Target, an outer membrane protein from Alphaproteobacteria: MNVGDRIFFDFDKYNVRADQRGQVEKWAAWLKRNPSVRVTIEGHADERGTREYNLGLGERRANSVKDALVASGIDAGRLTTVSYGKERPAVLGSNEAAWAQNRRGVLVVN

Starting design, a 122-residue nanobody (VHH): QVQLQESGGGSVQPGGSLTLSCAASGYISDIYMIGWFRQAPGKENEGVAAILNSDGYTTYADSVKGRFTISRDNAKDTVYLRMNSLKPEDTAIYYCASKVDGYRGEEGKTYWGQGTQVTVSS

This is the structural model for those sequences.
């Protein structure tokens, strides 16, 4: 999939930001063109807070992406959510540059 | 309180290999991640590799992927960084770091070792 694989969230929020909606629409279009494809939506957080809190935040982020794809016409049965909380950092570091990259939702083709 | 002791640094020619060790002691029960950071002269501290306590998942900086491997021995108290295909830009002080969760509103903490020098030059 060459349309980009992730979107980013603000600190402690799980809504899909307006500037990230275009990426979600690209995902929806690609999934419509590829109707047999199933995907996993991963929710991730930056390191701040506990593992337990961030597991919940990650799940809410993944569900927000799923809901957006369903609203764009994708069958929910093609979409699985998972949360990794803060335990799968994309970038190591205790600074905003790393945290911004870690607050993400990632689309993974099954 | 967590104490971290690094070892294994040294000088090597480009293309060479080194393995760093980090032995953890003290109150280690709440460590959720152990990793390596490095600081080259005049540069910011950079995350290099980390291993997660829960399931052993590993992550790497793009600059070292395919060349460095982080691992943990079965005793869970020592973490290794195997560094292959070393380049001059890998020259830095390498620090072991452990991350501990916060509890009931307390901030989590990062504990650092003293560092071990790695020098890659002709």
């Amino acid at each position: 999939m060459n349309v980009g694989d992730r979107i980013f969230f603000d600190f402690d929020k799980y809504n899909v930001r307006a500037d990230q909606r275009g990426q979600v629409e690209k995902w929806a279009a690609w999934l419509k063109r590829n109707p047999s494809v199933r995907v996993t939506i991963e929710g991730h957080a930056d390191e701040r807070g506990t593992r337990e809190y961030n597991l919940g935040l990650g799940e809410r982020r993944a569900n927000s992406v799923k809901d957006a794809l369903v609203a764009s016409g994708i069958d929910a049965g093609r979409l699985t959510t998972v949360s990794y909380g803060k335990e799968r950092p994309a970038v190591l570091g205790s600074n905003e540059a790393a945290w911004a990259q870690n607050r993400r939702g990632v689309l993974v083709v099954n | 309180q967590v104490q971290l002791q690094e070892s294994g640094g040294g000088s090597v020619q480009p293309g060479g290999s080194l393995t760093l060790s980090c032995a953890a002691s003290g109150y280690i029960s709440d460590i959720y991640m152990i990793g390596w950071f490095r600081q080259a002269p005049g540069k910011e501290n950079e995350g290099v590799a980390a291993i997660l306590n829960s399931d052993g998942y590993t992550t790497y900086a793009d600059s070292v992927k395919g060349r460095f491997t982080i691992s943990r021995d079965n005793a869970k108290d020592t973490v290794y960084l195997r560094m292959n295909s070393l380049k001059p830009e890998d020259t830095a002080i390498y620090y072991c770091a452990s991350k501990v969760d916060g509890y009931r509103g307390e901030e989590g903490k990062t504990y650092w070792g003293q560092g071990t020098q790695v020098t890659v030059s002709s």

The site consisted mostly of two target loops, E47 to T50 and K86 to S94, with nearby helical residues including R51 and W99. It combined charged side chains with a nonpolar stretch around P89 and L92. Numbering runs sequentially along each chain, without an antibody scheme, and edits always refer to the binder. All structures and binding changes were computed by a model, and none was measured.

In the starting design, the binder's CDR1 placed Y32 against target R51 and K86. In CDR2, L52 and S54 met target E87, D55 and Y57 met target R88, and T59 hydrogen-bonded to the target backbone at P89. Binder F37, A50 and T59 gathered around target L92. From CDR3, K99 formed a salt bridge with target E47, and D101 paired with target R51 and K86. Each variant was built on and compared with the working design, the best found up to that point.

## Variant 1: CDR2 and CDR3

The first variant combined N53->T, S54->I and R104->G. Of the replaced residues, only S54 engaged the target, through a hydrogen bond to E87. Predicted affinity was essentially unchanged, and the starting design was kept. I54 merely grazed target E87, while T53 and G104 made no lasting contact, suggesting that the serine's hydrogen bond was dispensable.

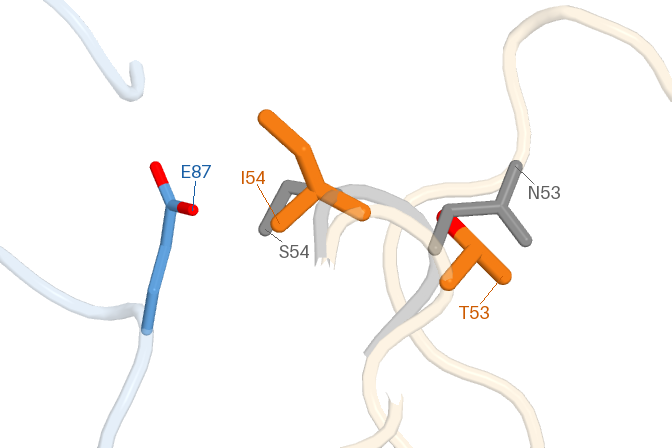
S54->I and N53->T near target E87, with old side chains in gray, new ones in orange and target residues in blue. Each close-up shows one of several predicted models, with close polar atoms joined by dashes; some don't hold up in repeat predictions, and the text doesn't count them.

## Variant 2: positions 54, 59 and 99

S54->G, T59->N and K99->G replaced residues that hydrogen-bonded to target E87, P89 and S94, respectively. T59 also lay against target L92, and K99 paired with target E47. The edits were predicted to impair binding severely and were discarded. The model could not place this binder reliably. Losing a salt bridge along with threonine's methyl group may have been costly, but the effects could not be separated.

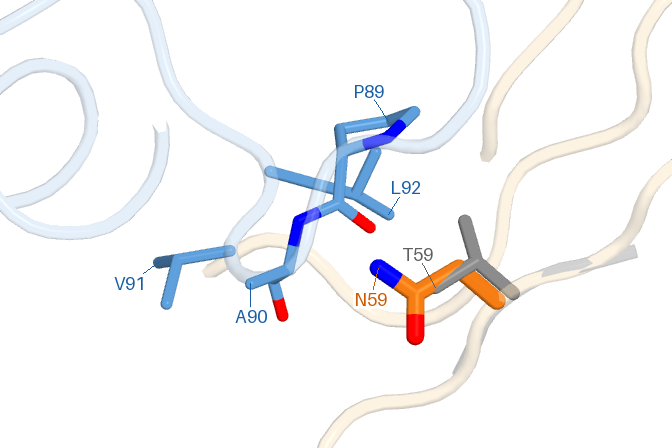
T59->N beside target P89 to L92, with the variant overlaid on the earlier design's pose.

## Variant 3: position 59

T59->Y alone replaced the small residue that contacted target L92 and the P89 backbone. Predicted affinity fell sharply, so threonine stayed. No dependable binding orientation emerged. A rigid aromatic ring was probably too bulky to sit where threonine met this loop.

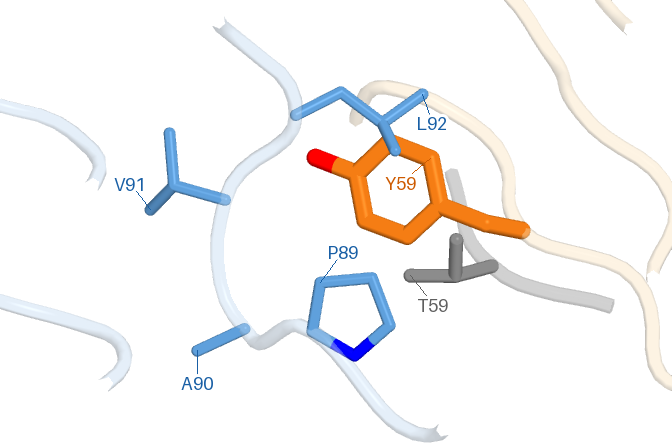
T59->Y beside target P89, A90, V91 and L92.

## Variant 4: position 33

M33->V shortened a CDR1 side chain that lightly brushed target P89 and L92. It was predicted to impair binding strongly and was rejected. V33 no longer reached the target. Binder D55 came near the like-charged target E87, and binder D101 lost its packing against target R51, although binder Y32 and E107 gained contacts with target K86 and W99. Methionine's length may have helped seat the surrounding interface.

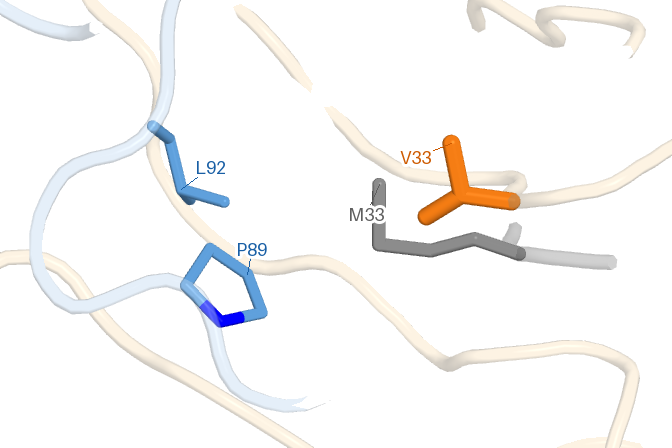
M33->V near target P89 and L92.

## Variant 5: all three CDRs

D30->Y, L52->M and G102->R were made together. L52 rested against target E87, while D30 and G102 only skimmed target R51 and T50, respectively. Predicted affinity held level, leaving the working design in place. M52 reached both target E87 and P89, and binder M33 gained contact with target L92, but binder D101 lost its salt bridge to target R51. Y30 and R102 contributed little contact. The gains and losses may have canceled.

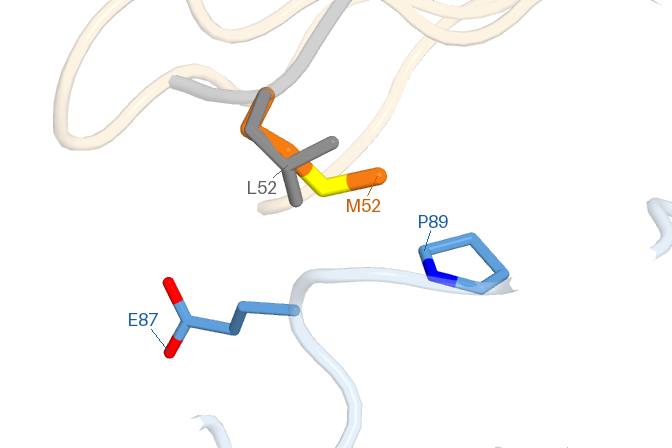
L52->M beside target E87 and P89.

## Variant 6: positions 32, 59 and 99

This variant carried Y32->M, T59->Y and K99->Y. Y32 had lain against target R51 and K86, T59 against P89 and L92, and K99 against E47 and S94. A large fall in predicted affinity ruled it out, and its position on the target was uncertain. Because T59->Y had been very damaging alone, the result revealed little about the other two edits.

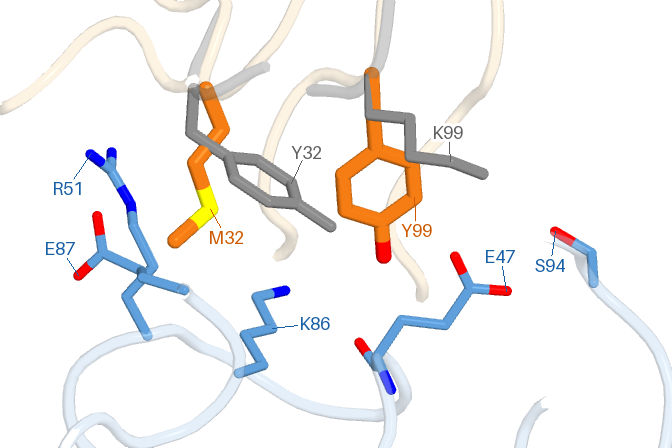
Y32->M and K99->Y near target E47, R51, K86, E87 and S94, with the variant overlaid on the earlier design's pose.

## Variant 7: position 28

I28->T put a polar residue at a CDR1 position with no regular target contact. The edit was predicted to leave binding much as it was and was not adopted. T28 likewise stayed off the target, which probably explained the tolerance, although binder M33 settled against target P89.

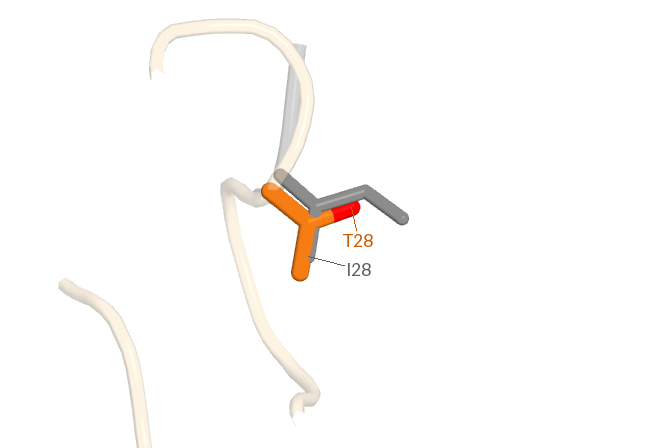
I28->T, with no target residue close enough to be drawn.

## Variant 8: positions 52, 54 and 107

L52->S and S54->I changed the residues that leaned on and hydrogen-bonded to target E87, while E107->P changed a CDR3 residue with no stable contact. Together they were predicted to improve binding, and the variant became the working design.

S52 only grazed target E87, I54 lay against target R51, and P107 remained out of contact. Binder M33 now pressed against target E87 and P89, while binder D101 lost its salt bridge to target R51. The smaller serine may have made room for M33, and proline may have stiffened CDR3, but no single edit could be credited.

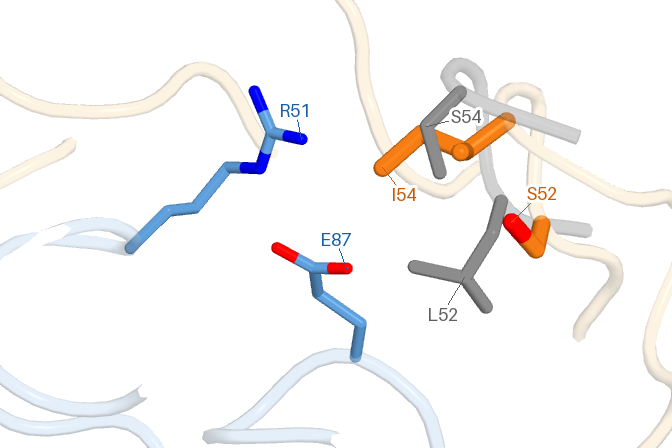
S54->I and L52->S beside target R51 and E87.

## Variant 9: positions 32, 59 and 106

Y32->W and T59->R enlarged the residues facing target R51 and K86 and target P89 and L92, respectively. E106->M replaced a residue at the fringe of target T50. Predicted affinity fell, and the edits were dropped. W32 added contact with target E47, R59 kept the backbone hydrogen bond and also reached target A90, and M106 lost touch with the target. Binder M33 lost its contact with target E87. The larger residues may have disturbed the fit, though the contacts did not clearly explain the decline.

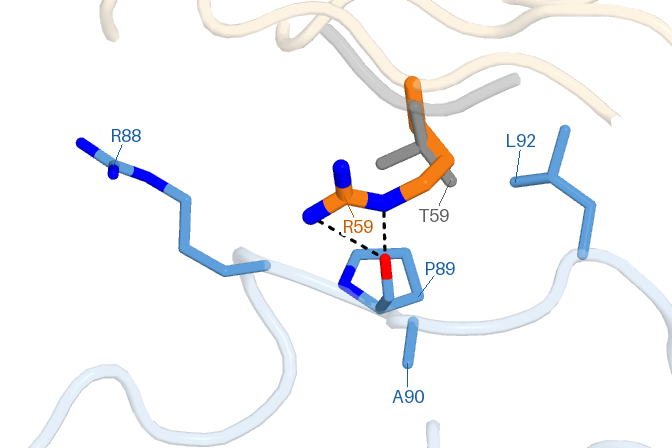
T59->R beside target R88, P89, A90 and L92.

## Variant 10: position 109

K109->P replaced a CDR3 lysine that had no persistent contact with the target. Predicted affinity rose, and the edit was carried into the working design. P109 made no contact either, but its neighbors did. Binder G105 formed a backbone-to-backbone hydrogen bond with target G49, P107 settled against target E47, and the G108 backbone hydrogen-bonded to that same glutamate. Proline restricts backbone rotation, so it probably held CDR3 in a shape that matched this target loop.

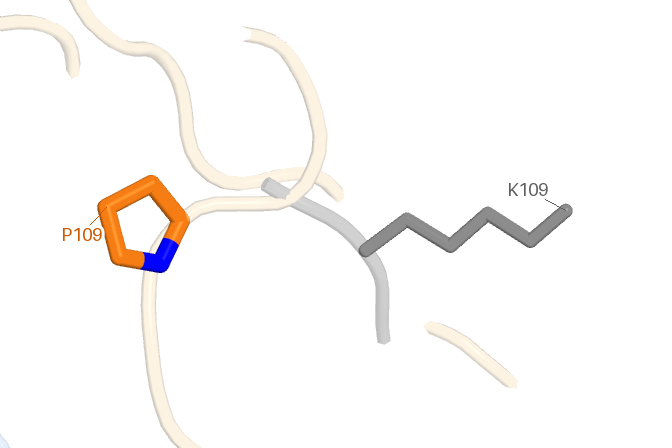
K109->P with the old binder overlaid on the new pose and no target residue close enough to be drawn.

## Variant 11: position 29

S29->D introduced a negative charge at a CDR1 position lying off the interface. There was no appreciable change in predicted affinity, and serine was retained. D29 found no target partner, so its charge presumably mattered little.

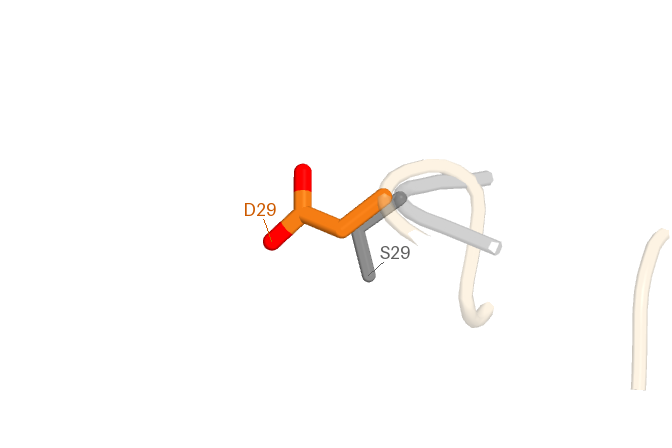
S29->D, with no target residue near enough to be shown.

## Variant 12: positions 28, 29 and 104

I28->T and S29->D, both outside the interface, were combined with R104->G, which removed a binder arginine that skimmed target G49. Predicted binding stayed about the same, as did the working design. None of the new residues engaged the target. Binder Y32 gained a hydrogen bond to target K86, while binder I54, G105 and P107 lost contacts with target E87, G49 and E47, respectively. Those particular contacts therefore seemed not to be essential.

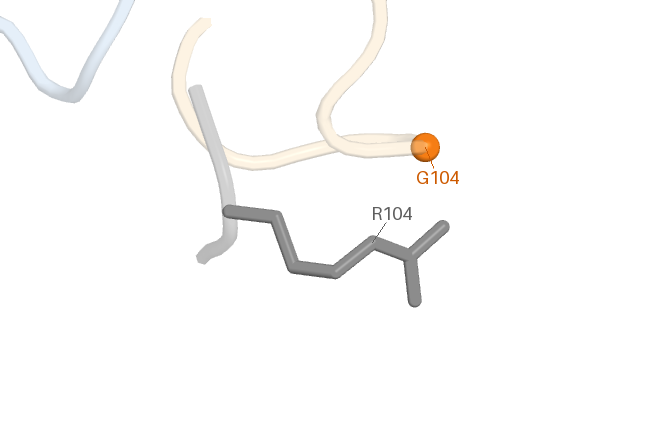
R104->G with the old binder overlaid on the new pose and no target residue within drawing range.

## Variant 13: positions 50, 107 and 108

The edits were A50->L, P107->R and G108->D. A50 sat against target L92, P107 against target E47 and W99, and the G108 backbone hydrogen-bonded to target E47 and S94. The combination was predicted to impair binding greatly and was set aside.

L50 still met target L92, and R107 touched target W99 and hydrogen-bonded to the target S94 backbone. D108 formed a salt bridge with target K86 but also sat close to the like-charged E47. Binder M33 and G105 lost their contacts with target E87 and G49. Charge repulsion, an altered loop shape or crowding by leucine could each have contributed.

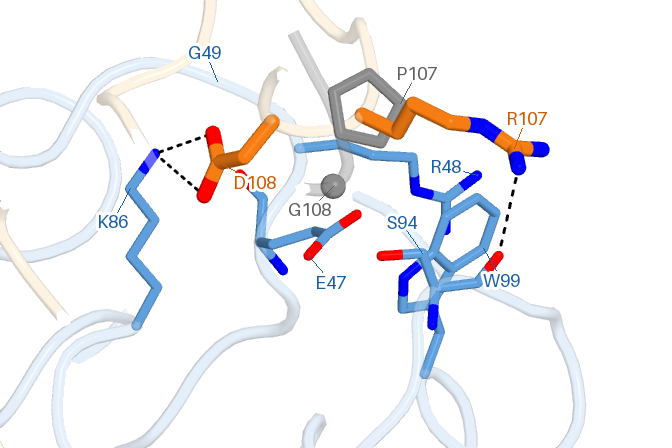
P107->R and G108->D among target E47, R48, G49, K86, S94 and W99.

## Variant 14: position 32

Y32->P removed the aromatic ring that lay against target R51 and K86. Predicted affinity dropped steeply, and tyrosine was kept. P32 touched target R51 but no longer reached K86. A tyrosine ring can cover the long side chains of arginine and lysine and interact with their positive charges. Proline probably forfeited this and may also have distorted CDR1.

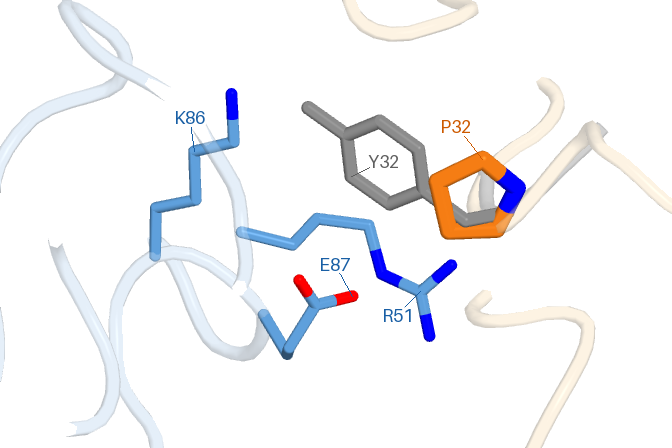
Y32->P near target R51, K86 and E87.

## Variant 15: position 52

S52->F placed a large ring where serine had just brushed target E87. This edit was predicted to impair binding substantially and was not retained. F52 lay against target E87 and P89, while binder M33 lost contact with both. New hydrogen bonds from binder Y32 to target K86 and from Y57 to the target P89 backbone did not compensate. The rigid ring apparently displaced M33, whereas the more flexible leucine and methionine had been accommodated earlier.

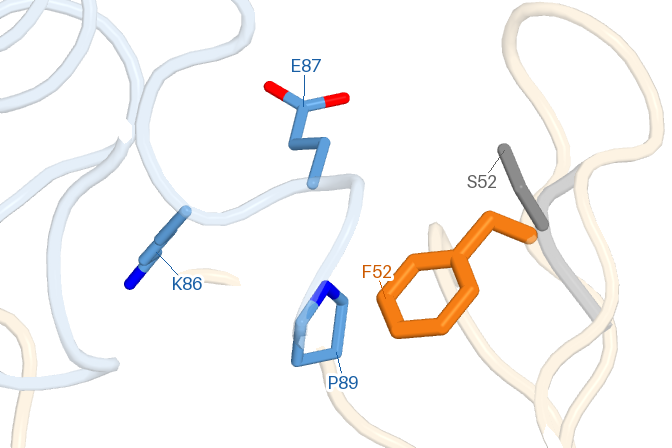
S52->F beside target K86, E87 and P89.

## Variant 16: positions 57, 102 and 108

Y57->K, G102->R and G108->D were introduced together. Y57 rested on target R88, G102 grazed target T50, and G108 bonded through its backbone to target E47 and S94. Predicted affinity fell far below that of the working design, which was kept. The model found no trustworthy placement. Lysine near target R88 and aspartate near target E47 may both have been repelled. G102->R was a less likely cause, having been tolerated in variant 5.

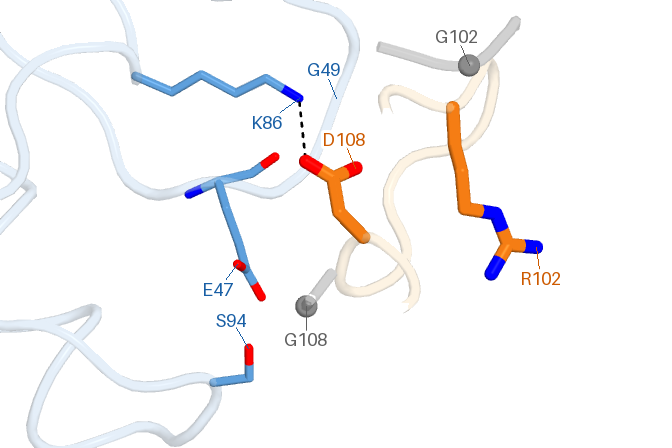
G102->R and G108->D near target E47, G49, K86 and S94, with the variant overlaid on the earlier design's pose.

## Variant 17: position 54

I54->S restored the original serine in place of an isoleucine that contacted target R51 and E87. The reversal was predicted to be neutral for binding, and isoleucine remained. S54 regained its hydrogen bond to target E87, binder S52 bonded to the backbone of that residue, and binder Y32 bonded to target K86. Polar and nonpolar contacts appeared interchangeable here, suggesting that the gain in variant 8 owed more to L52->S, E107->P or both.

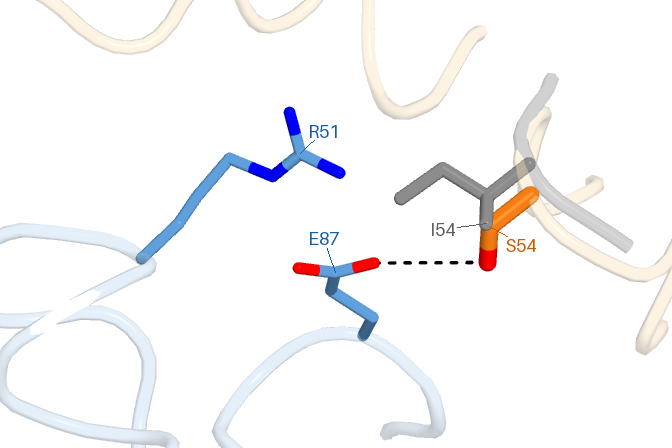
I54->S beside target R51 and E87.

## Final design

The best design overall was variant 10: QVQLQESGGGSVQPGGSLTLSCAASGYISDIYMIGWFRQAPGKENEGVAAISNIDGYTTYADSVKGRFTISRDNAKDTVYLRMNSLKPEDTAIYYCASKVDGYRGEPGPTYWGQGTQVTVSS

It carried L52->S, S54->I, E107->P and K109->P. Its predicted affinity was far higher than that of the starting design, and its interface was modeled with confidence.

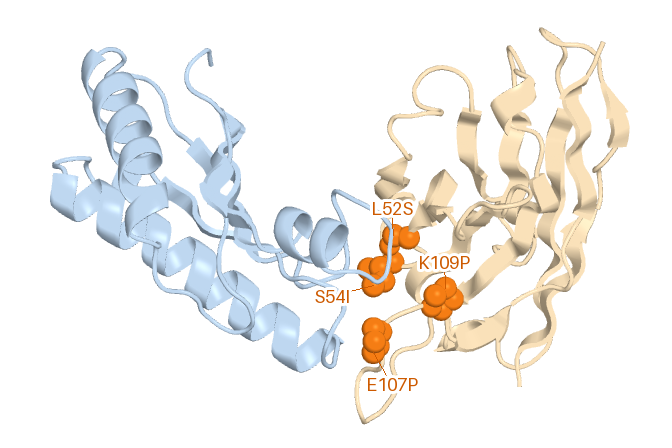
The whole final complex, with the target in pale blue, the binder in pale orange and side chains that differ from the start as orange spheres.

## What the predictions favored

Along the target's K86 to L92 stretch, the predictions favored an aromatic Y32 across target R51 and K86, a long, flexible M33 against target E87 and P89, and a compact T59 at target P89 and L92. Position 52 suited a residue that left room for M33, while position 54 accepted serine or isoleucine. The binder's D55 and Y57 at target R88, A50 at target L92, K99 at target E47 and D101 at target K86 completed this interface, although none was tested alone.

At the target's E47 to G49 loop, the predictions favored a CDR3 that bonded through its backbone, with glycines at 105 and 108 and prolines at 107 and 109. The only isolated gain came from P109, which apparently acted through loop shape. Binder positions 28, 29 and 104 were tolerant but offered no benefit.

The changes to avoid were aromatic rings at 52 or 59, valine at 33 and proline at 32. Evidence from combined edits also argued against acid near target E47 and, more tentatively, positive charge near target R88. Additional contacts did not raise predicted affinity reliably, particularly when binder M33 lost its place against the target.